Tuning a minibinder against a Vairimorpha PPPDE domain-containing protein

The target is a PPPDE domain-containing protein from Vairimorpha, and the sequence used here may be a single domain of it.

Target sequence: MKVILRVYNIGDPEIVKLLNNVLKKEFLGIWHTSIEVYGKEFFYDNQICKVLPNCSKHKIPHTIHDMGTTEILEEEFELFLANLNEKYGLNTYDLLFNNCNHFTNDCILFLVNKSIPSYITDVHETAIENECILNIVKMFLGNEGYK

The site is mostly helical, and the binder facing it is an 84-residue minibinder.

Starting design: SLSLYEKVAVGLRGAAEHLRREGKQPRLERRAASMAEEARRVAAAGDPEVEDPFGDRLLEVLMEMARENPGALEAFVQNFLTAN

Co-folded model of the target and the binder:
């Protein structure tokens, strides 16, 4: 079964420009991700979600990555997701340490033993290095509806 | 449509207004207002040689707001995003 990583740009272009200007960085976006496998799309948005491809609020991805092929059966994957429900709930969300990209990374590791591309988390990793940068990033993302 | 630095000026004026209404941090208010006027000059110049040092000073002001008055940073972000 082919495993596809779907990448969505959730950064307002003007916000990304501002961040690049003040941080002296070359960020291309602020990224949300999902996985497509078994003819379905899986992601974390306050809870683990499963929809038909292109049927999330993000619709069409900015970019896709072919992550390879899994021998994991759909029912085995559903059991794996059931074990993740406590980790990926409403009260467990953390912009830096437990967000949508952590969920997709956990899934990709399970399905194909790979990590998601590192560019996907560049803004968040920059924010970890400086508490004041973290506060600025949280303010921008909070106004975009991604707490 | 406004340029990046015109939007920054609107954001900084919003932050300065927030600080003025509280009346508790006149130095930070003056710094935000002065930076808003500088942002307008930077926008008019359109010159990377002016823009780069301004970015450094802007980061310092935003970090000071985040530390000393998160409400001012929130005002900055709200006004920046809605500027047009």
């Amino acid at each position: 079964m082919k495993v596809i990583l779907r990448v969505y740009n959730i950064g307002d272009p003007e916000i990304v420009k501002l961040l690049n200007n003040v941080l002296k960085k070359e960020f291309l976006g602020i990224w949300h991700t999902s996985i497509e496998v078994y003819g379905k799309e899986f992601f974390y948005d306050n809870q683990i979600c499963k929809v038909l491809p292109n049927c999330s609020k993000h619709k069409i991805p900015h970019t896709i990555h072919d992550m390879g092929t899994t021998e994991i059966l759909e029912e085995e994957f559903e059991l794996f997701l059931a074990n993740l429900n406590e980790k990926y709930g409403l009260n467990t969300y953390d912009l830096l340490f437990n967000n949508c990209n952590h969920f997709t990374n956990d899934c990709i590791l399970f399905l194909v033993n790979k990590s998601i591309p590192s560019y996907i988390t560049d803004v968040h990793e920059t924010a970890i290095e400086n508490e004041c940068i973290l506060n600025i990033v949280k303010m921008f993302l909070g106004n975009e509806g991604y707490k | 449509s406004l340029s990046l630095y015109e939007k920054v000026a609107v954001g900084l004026r919003g932050a300065a207004e927030h600080l003025r209404r509280e009346g508790k941090q006149p130095r930070l208010e003056r710094r935000a207002a002065s930076m808003a006027e500088e942002a307008r000059r930077v926008a008019a110049a359109g010159d990377p040689e002016v823009e780069d040092p301004f970015g450094d000073r802007l980061l310092e002001v935003l970090m000071e707001m985040a530390r000393e008055n998160p409400g001012a940073l929130e005002a900055f972000v709200q006004n920046f995003l809605t500027a047009n």

One stretch of the target supplies hydrophobic Ile15, Leu18 and Val22, alongside polar Glu14, Lys17, Asn21 and Lys24. Another supplies Cys132, Ile136, Met139 and Phe140, with Asn130, Asn135 and Asn143 nearby. The binder meets them with helices 1, 3 and 4 and a loop.

All structures here are computational predictions, and every outcome comes from scoring their interfaces, not from an experiment. Each mutant alters the binder and is compared with the baseline, the best design so far, which at first is the starting design.

1. Q: What does Leu4Ala do in binder helix 1? A: It scores far below the baseline and is dropped. Leu4 rests against target Lys17 and Leu18, whereas with alanine the binder cannot be placed reliably on the target. A lone methyl group probably falls short of the surface that leucine covers.

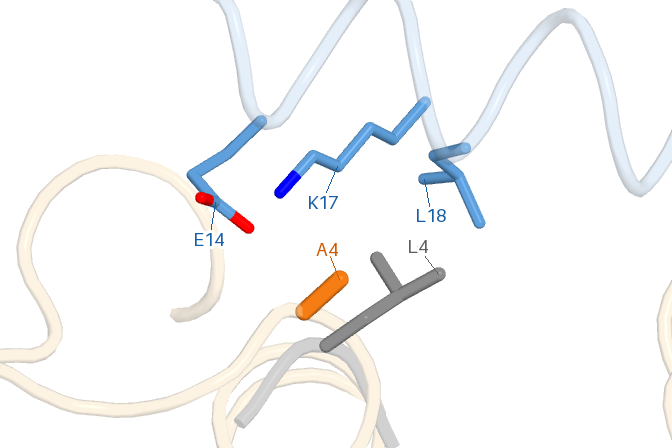
Binder mutation Leu4Ala, with the old side chain in gray, the new one in orange, and target Glu14, Lys17 and Leu18 in blue. Throughout, dashed lines are the polar contacts of just the one model drawn; only those that persist from model to model count as bonds in the text.

2. Q: How does Arg13Glu, a charge reversal in binder helix 1, fare? A: It scores about level with the baseline, so Arg13 stays. Neither side chain keeps a consistent contact with the target, which may be why the charge matters so little. Elsewhere, binder Leu81 trades contact with target Asn143 for Asp12.

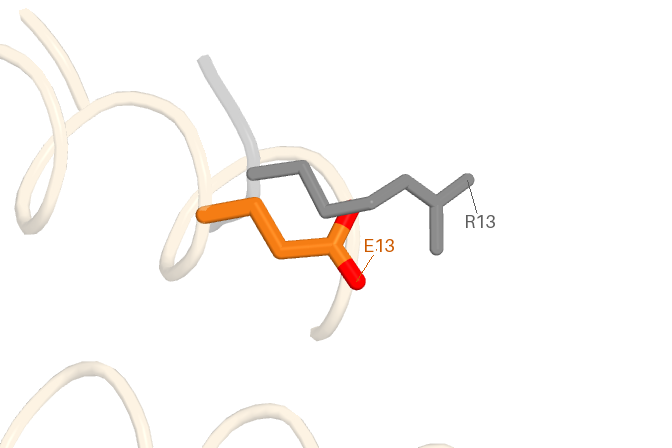
Binder mutation Arg13Glu, with no target residue near enough to be drawn.

3. Q: What follows from Pro70Leu in binder helix 4? A: This mutant scores above the baseline and replaces it. Proline only grazes target Met139, while leucine lies against both Asn135 and Met139. Binder Gln78 also gains a hydrogen bond to target Asn143, although binder Tyr5 loses its packing against target Asn21 and binder Asp52 its backbone hydrogen bond to target Lys24. Leucine's longer nonpolar reach plausibly suits the greasy methionine.

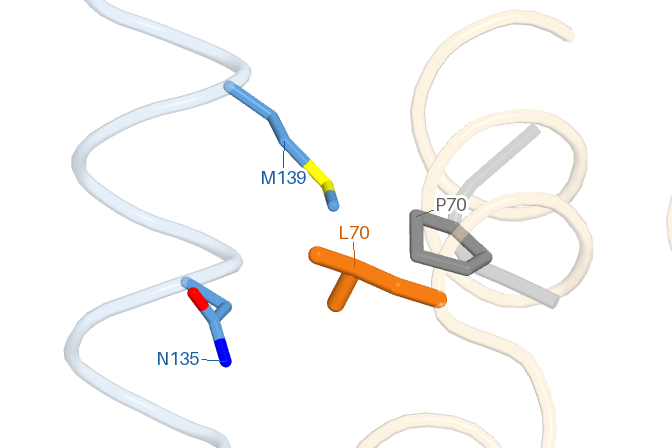
Binder mutation Pro70Leu beside target Asn135 and Met139.

4. Q: What is the effect of Ala66Ser in binder helix 3? A: The score falls far below the baseline, and Ala66 is retained. Either residue touches target Cys132, but the mutant loses binder Lys7's contact with target Glu14, along with the hydrogen bonds from binder Tyr5 and Gln78 to target Asn21 and Asn143. Serine's hydroxyl finds no target partner and may shift how the binder sits, though the local contact does not explain so large a drop.

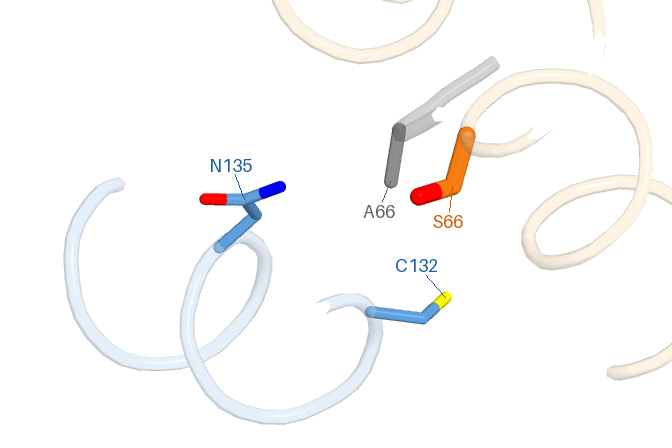
Binder mutation Ala66Ser with target Cys132 and Asn135.

5. Q: How does the design respond to Leu62Val in binder helix 3? A: It scores far below the baseline, which keeps Leu62. Leucine only brushes target Cys132 and Ile136, yet valine leaves the predicted arrangement of the complex uncertain. Leu62 may support the binder's own helix packing, a job for which the shorter, beta-branched valine is less suited.

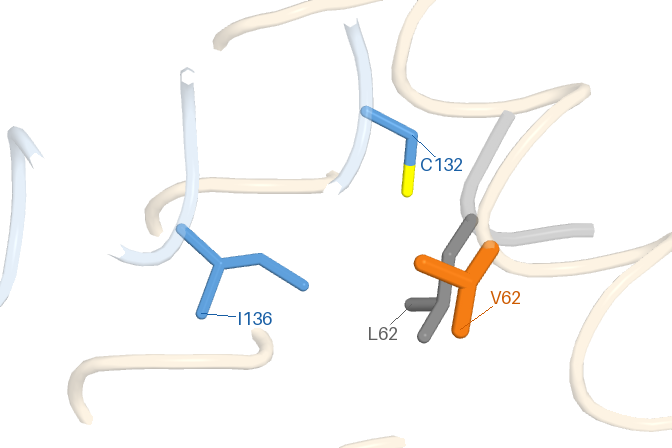
Binder mutation Leu62Val near target Cys132 and Ile136.

6. Q: What happens with Glu74Pro in binder helix 4? A: It scores below the baseline and is set aside. Both residues touch target Met139, but the neighbours rearrange. Binder Leu62, Arg67 and Phe76 gain contacts with target Ile136, Cys132 and Phe140, respectively, while binder Leu70, Val77 and Gln78 lose theirs with target Met139, Ile136 and Asn143. Proline lacks the backbone hydrogen that a helix uses for bonding, so it may distort helix 4.

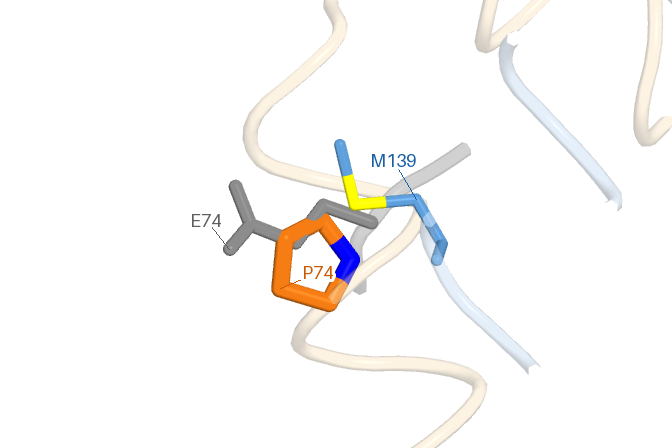
Binder mutation Glu74Pro next to target Met139.

7. Q: Where does Asp52Val, in the binder's loop, land? A: It scores below the baseline, so aspartate remains. Asp52 forms a salt bridge with target Lys24, whereas valine hardly reaches that residue. Leaving the positive lysine without this negative partner is the likely cost.

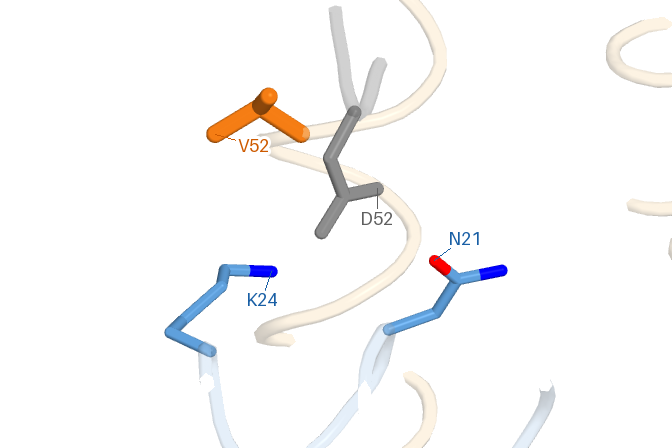
Binder mutation Asp52Val with target Asn21 and Lys24.

8. Q: What does Leu4Ala do now that the binder carries Leu70? A: Again it scores far below the baseline and is discarded. Here Leu4 contacts target Lys17, Leu18 and Asn21, and alanine once more yields no dependable placement. The added packing in helix 4 apparently cannot stand in for this part of helix 1.

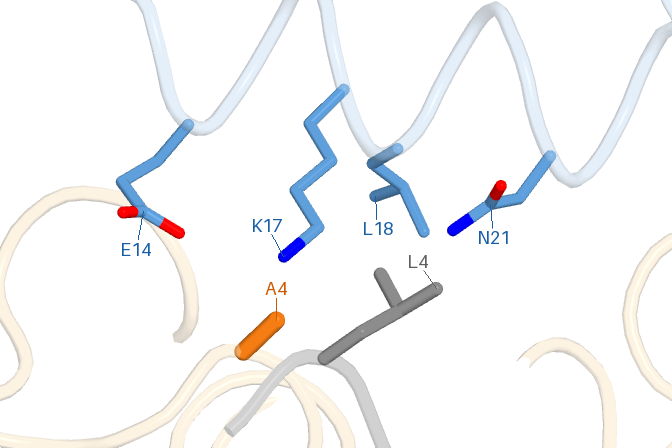
Binder mutation Leu4Ala with target Glu14, Lys17, Leu18 and Asn21.

9. Q: How does Tyr5His in binder helix 1 compare? A: Its score is below the baseline, and Tyr5 stays. Tyrosine hydrogen-bonds to target Asn21, while histidine makes no lasting contact with the target. Histidine can form hydrogen bonds too, but it is probably too short to reach the amide from here.

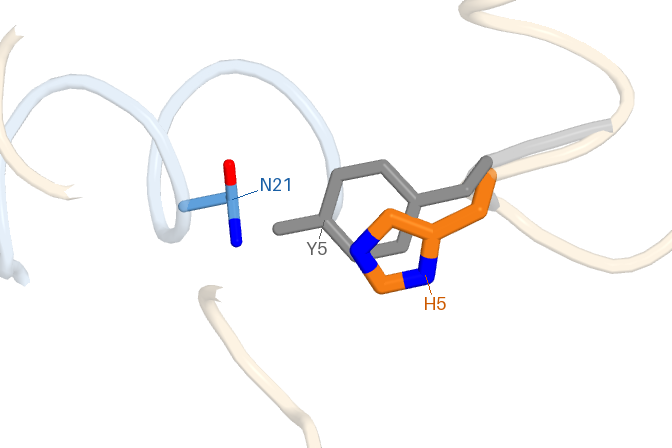
Binder mutation Tyr5His beside target Asn21.

10. Q: What comes of Phe80Lys in binder helix 4? A: The mutant scores far below the baseline and is not kept. Phe80 sits against target Glu14, Ile15 and Leu18; with lysine, the prediction offers no trustworthy binding position. Although lysine could in principle pair with the glutamate, a flexible charged chain seems a poor substitute for a ring covering hydrophobic side chains.

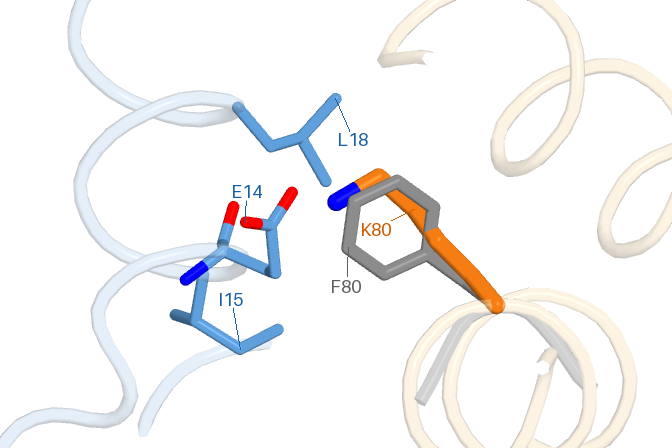
Binder mutation Phe80Lys, laid onto the earlier design's pose, with target Glu14, Ile15 and Leu18.

11. Q: What about Leu81Ala, at the next binder position? A: It scores far below the baseline, leaving Leu81 in place. Leucine spans target Ile15 and Phe140, linking both stretches of the site, while alanine reaches only Phe140. Binder Val77 picks up contact with target Phe140, and binder Gln78 loses its hydrogen bond to target Asn143. The missing hydrophobic bridge probably accounts for much of the drop.

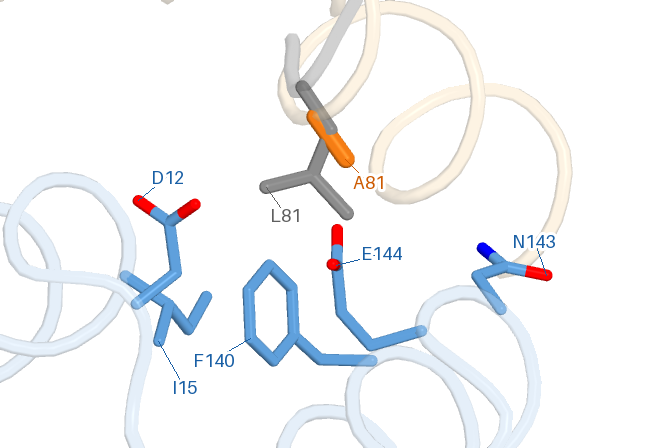
Binder mutation Leu81Ala among target Asp12, Ile15, Phe140, Asn143 and Glu144.

12. Q: How does Met63Glu in binder helix 3 fare? A: It scores above the baseline and is carried forward together with Leu70. Glutamate keeps methionine's contact with target Cys132 and adds a hydrogen bond to target Asn130. Binder Leu73 also comes against target Cys132, while binder Gln78 gives up its bond to target Asn143. Glutamate seems to suit this boundary, offering a carbon stem to the cysteine and a carboxylate to the loop's asparagine.

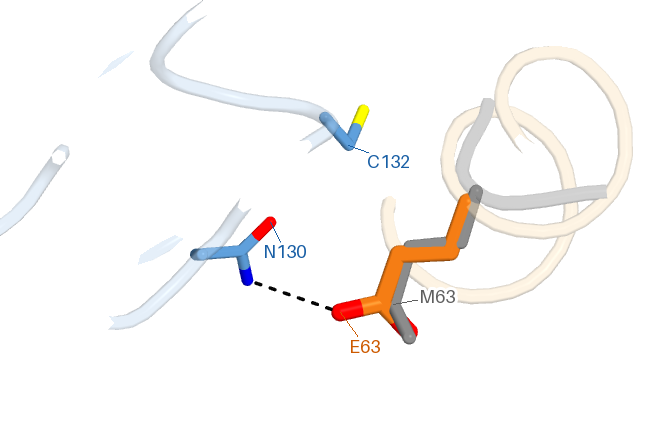
Binder mutation Met63Glu with target Asn130 and Cys132.

13. Q: What is the result of Glu74Phe in binder helix 4? A: The score is essentially unchanged, and the baseline keeps Glu74. Phenylalanine touches target Met139 just as glutamate does. The ring finds no further partner, which may explain why its extra hydrophobic surface earns nothing.

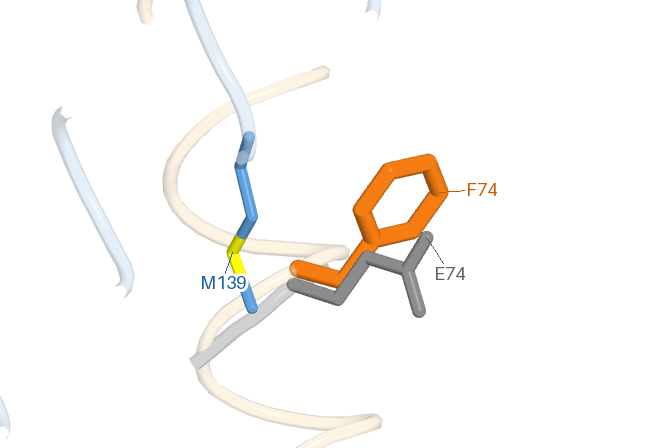
Binder mutation Glu74Phe beside target Met139.

14. Q: What does Ala66Asn do in binder helix 3? A: It scores on a par with the baseline, so Ala66 stays. Asparagine preserves the contact with target Cys132 and adds hydrogen bonds to target Glu131 and Asn135. These may only repay the cost of taking a polar group out of water, a compensation that serine lacks in the earlier mutant.

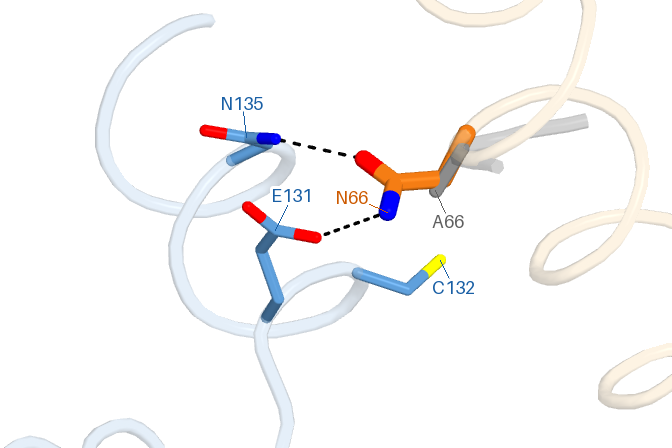
Binder mutation Ala66Asn with target Glu131, Cys132 and Asn135.

15. Q: How does Asp52Glu in the binder's loop compare? A: It roughly ties the baseline and is not adopted. Glutamate retains the salt bridge to target Lys24, adding packing and a backbone hydrogen bond with the same residue. Taken with Asp52Val, this suggests that negative charge matters more here than side-chain length.

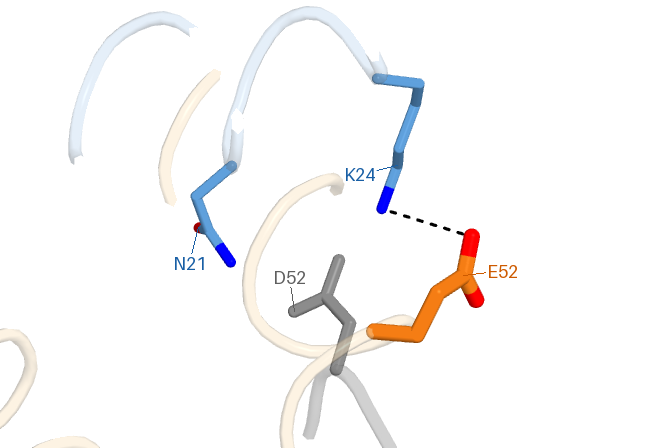
Binder mutation Asp52Glu near target Asn21 and Lys24.

16. Q: What happens with Glu74Met in binder helix 4? A: The mutant scores about the same as the baseline, which stands. Methionine, like glutamate, lies against target Met139. Acidic, aromatic and flexible nonpolar side chains all fare alike here, supporting the inference that proline's penalty comes from the backbone.

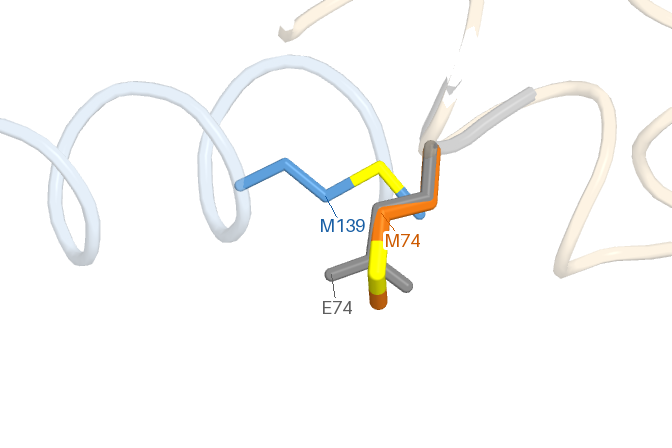
Binder mutation Glu74Met with target Met139.

17. Q: Where does Leu62Ala in binder helix 3 land? A: Its score lies far below the baseline, so Leu62 is retained. Leucine's light touch on target Cys132 and Ile136 shrinks to Cys132 alone, and binder Leu73 loses contact with that cysteine. As with valine, the faint direct contacts hardly explain the loss; leucine's bulk may hold neighbouring binder residues in position.

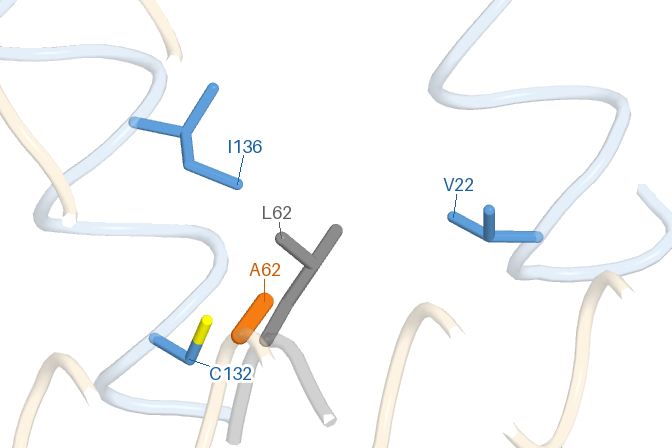
Binder mutation Leu62Ala with target Val22, Cys132 and Ile136.

18. Q: What follows from Leu73Tyr in binder helix 4? A: It scores far below the baseline and is dropped. Leucine nestles against target Cys132, Ile136 and Met139. Tyrosine keeps these, reaches target Asn135 and hydrogen-bonds to the backbone of Cys132 and Ile136. However, binder Ala66 parts from target Cys132, and binder Leu70 from target Asn135 and Met139. The larger ring seems to wedge its neighbours away, outweighing its own new contacts.

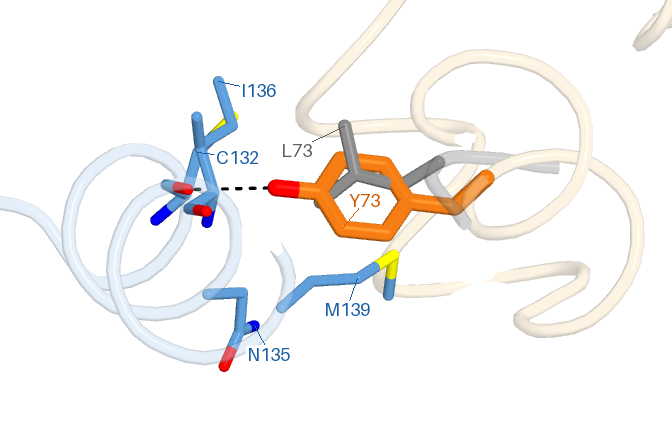
Binder mutation Leu73Tyr among target Cys132, Asn135, Ile136 and Met139.

The best design overall carries Pro70Leu and Met63Glu. It scores above the starting design, and its interface is predicted with confidence.

Final design: SLSLYEKVAVGLRGAAEHLRREGKQPRLERRAASMAEEARRVAAAGDPEVEDPFGDRLLEVLEEMARENLGALEAFVQNFLTAN

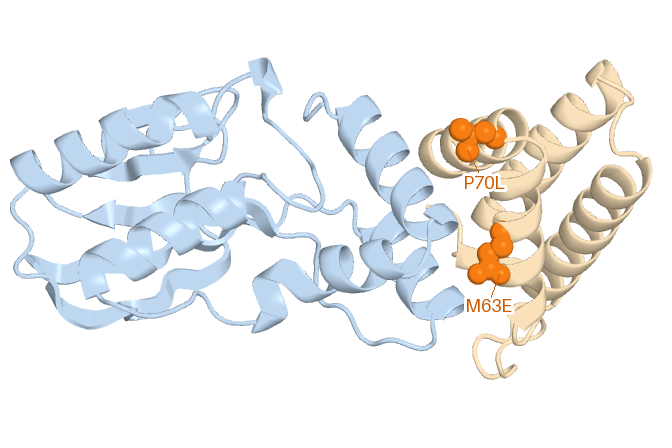
The whole final complex, with the target in pale blue, the binder in pale orange, and the changed binder side chains, Glu63 and Leu70, as orange spheres.

For this target, the predictions favor a binder that lays well-fitted hydrophobic side chains across both stretches of the site. Binder Leu4 and Phe80 cover the region around target Leu18, binder Leu81 bridges target Ile15 and Phe140, and binder Leu70 and Leu73 cover the helix running from target Cys132 to Met139. Binder Leu62 is favored at full size despite little direct contact. Binder Leu58, Leu59, Phe76 and Val77 complete the modelled hydrophobic face, though no mutant tests them.

Around that face, the predictions favor polar groups that reach a partner: binder Tyr5 for target Asn21, an acid at binder position 52 for target Lys24, and binder Glu63 for target Asn130. Binder position 66 accepts alanine or asparagine, and position 74 accepts glutamate, phenylalanine or methionine.

On the binder, the predictions argue against shrinking Leu4, Leu62 or Leu81, swapping Phe80 for lysine or Tyr5 for histidine, and removing the acid at 52. They also disfavor serine at 66, proline at 74 and tyrosine at 73, where new hydrogen bonds come at the expense of neighbouring packing.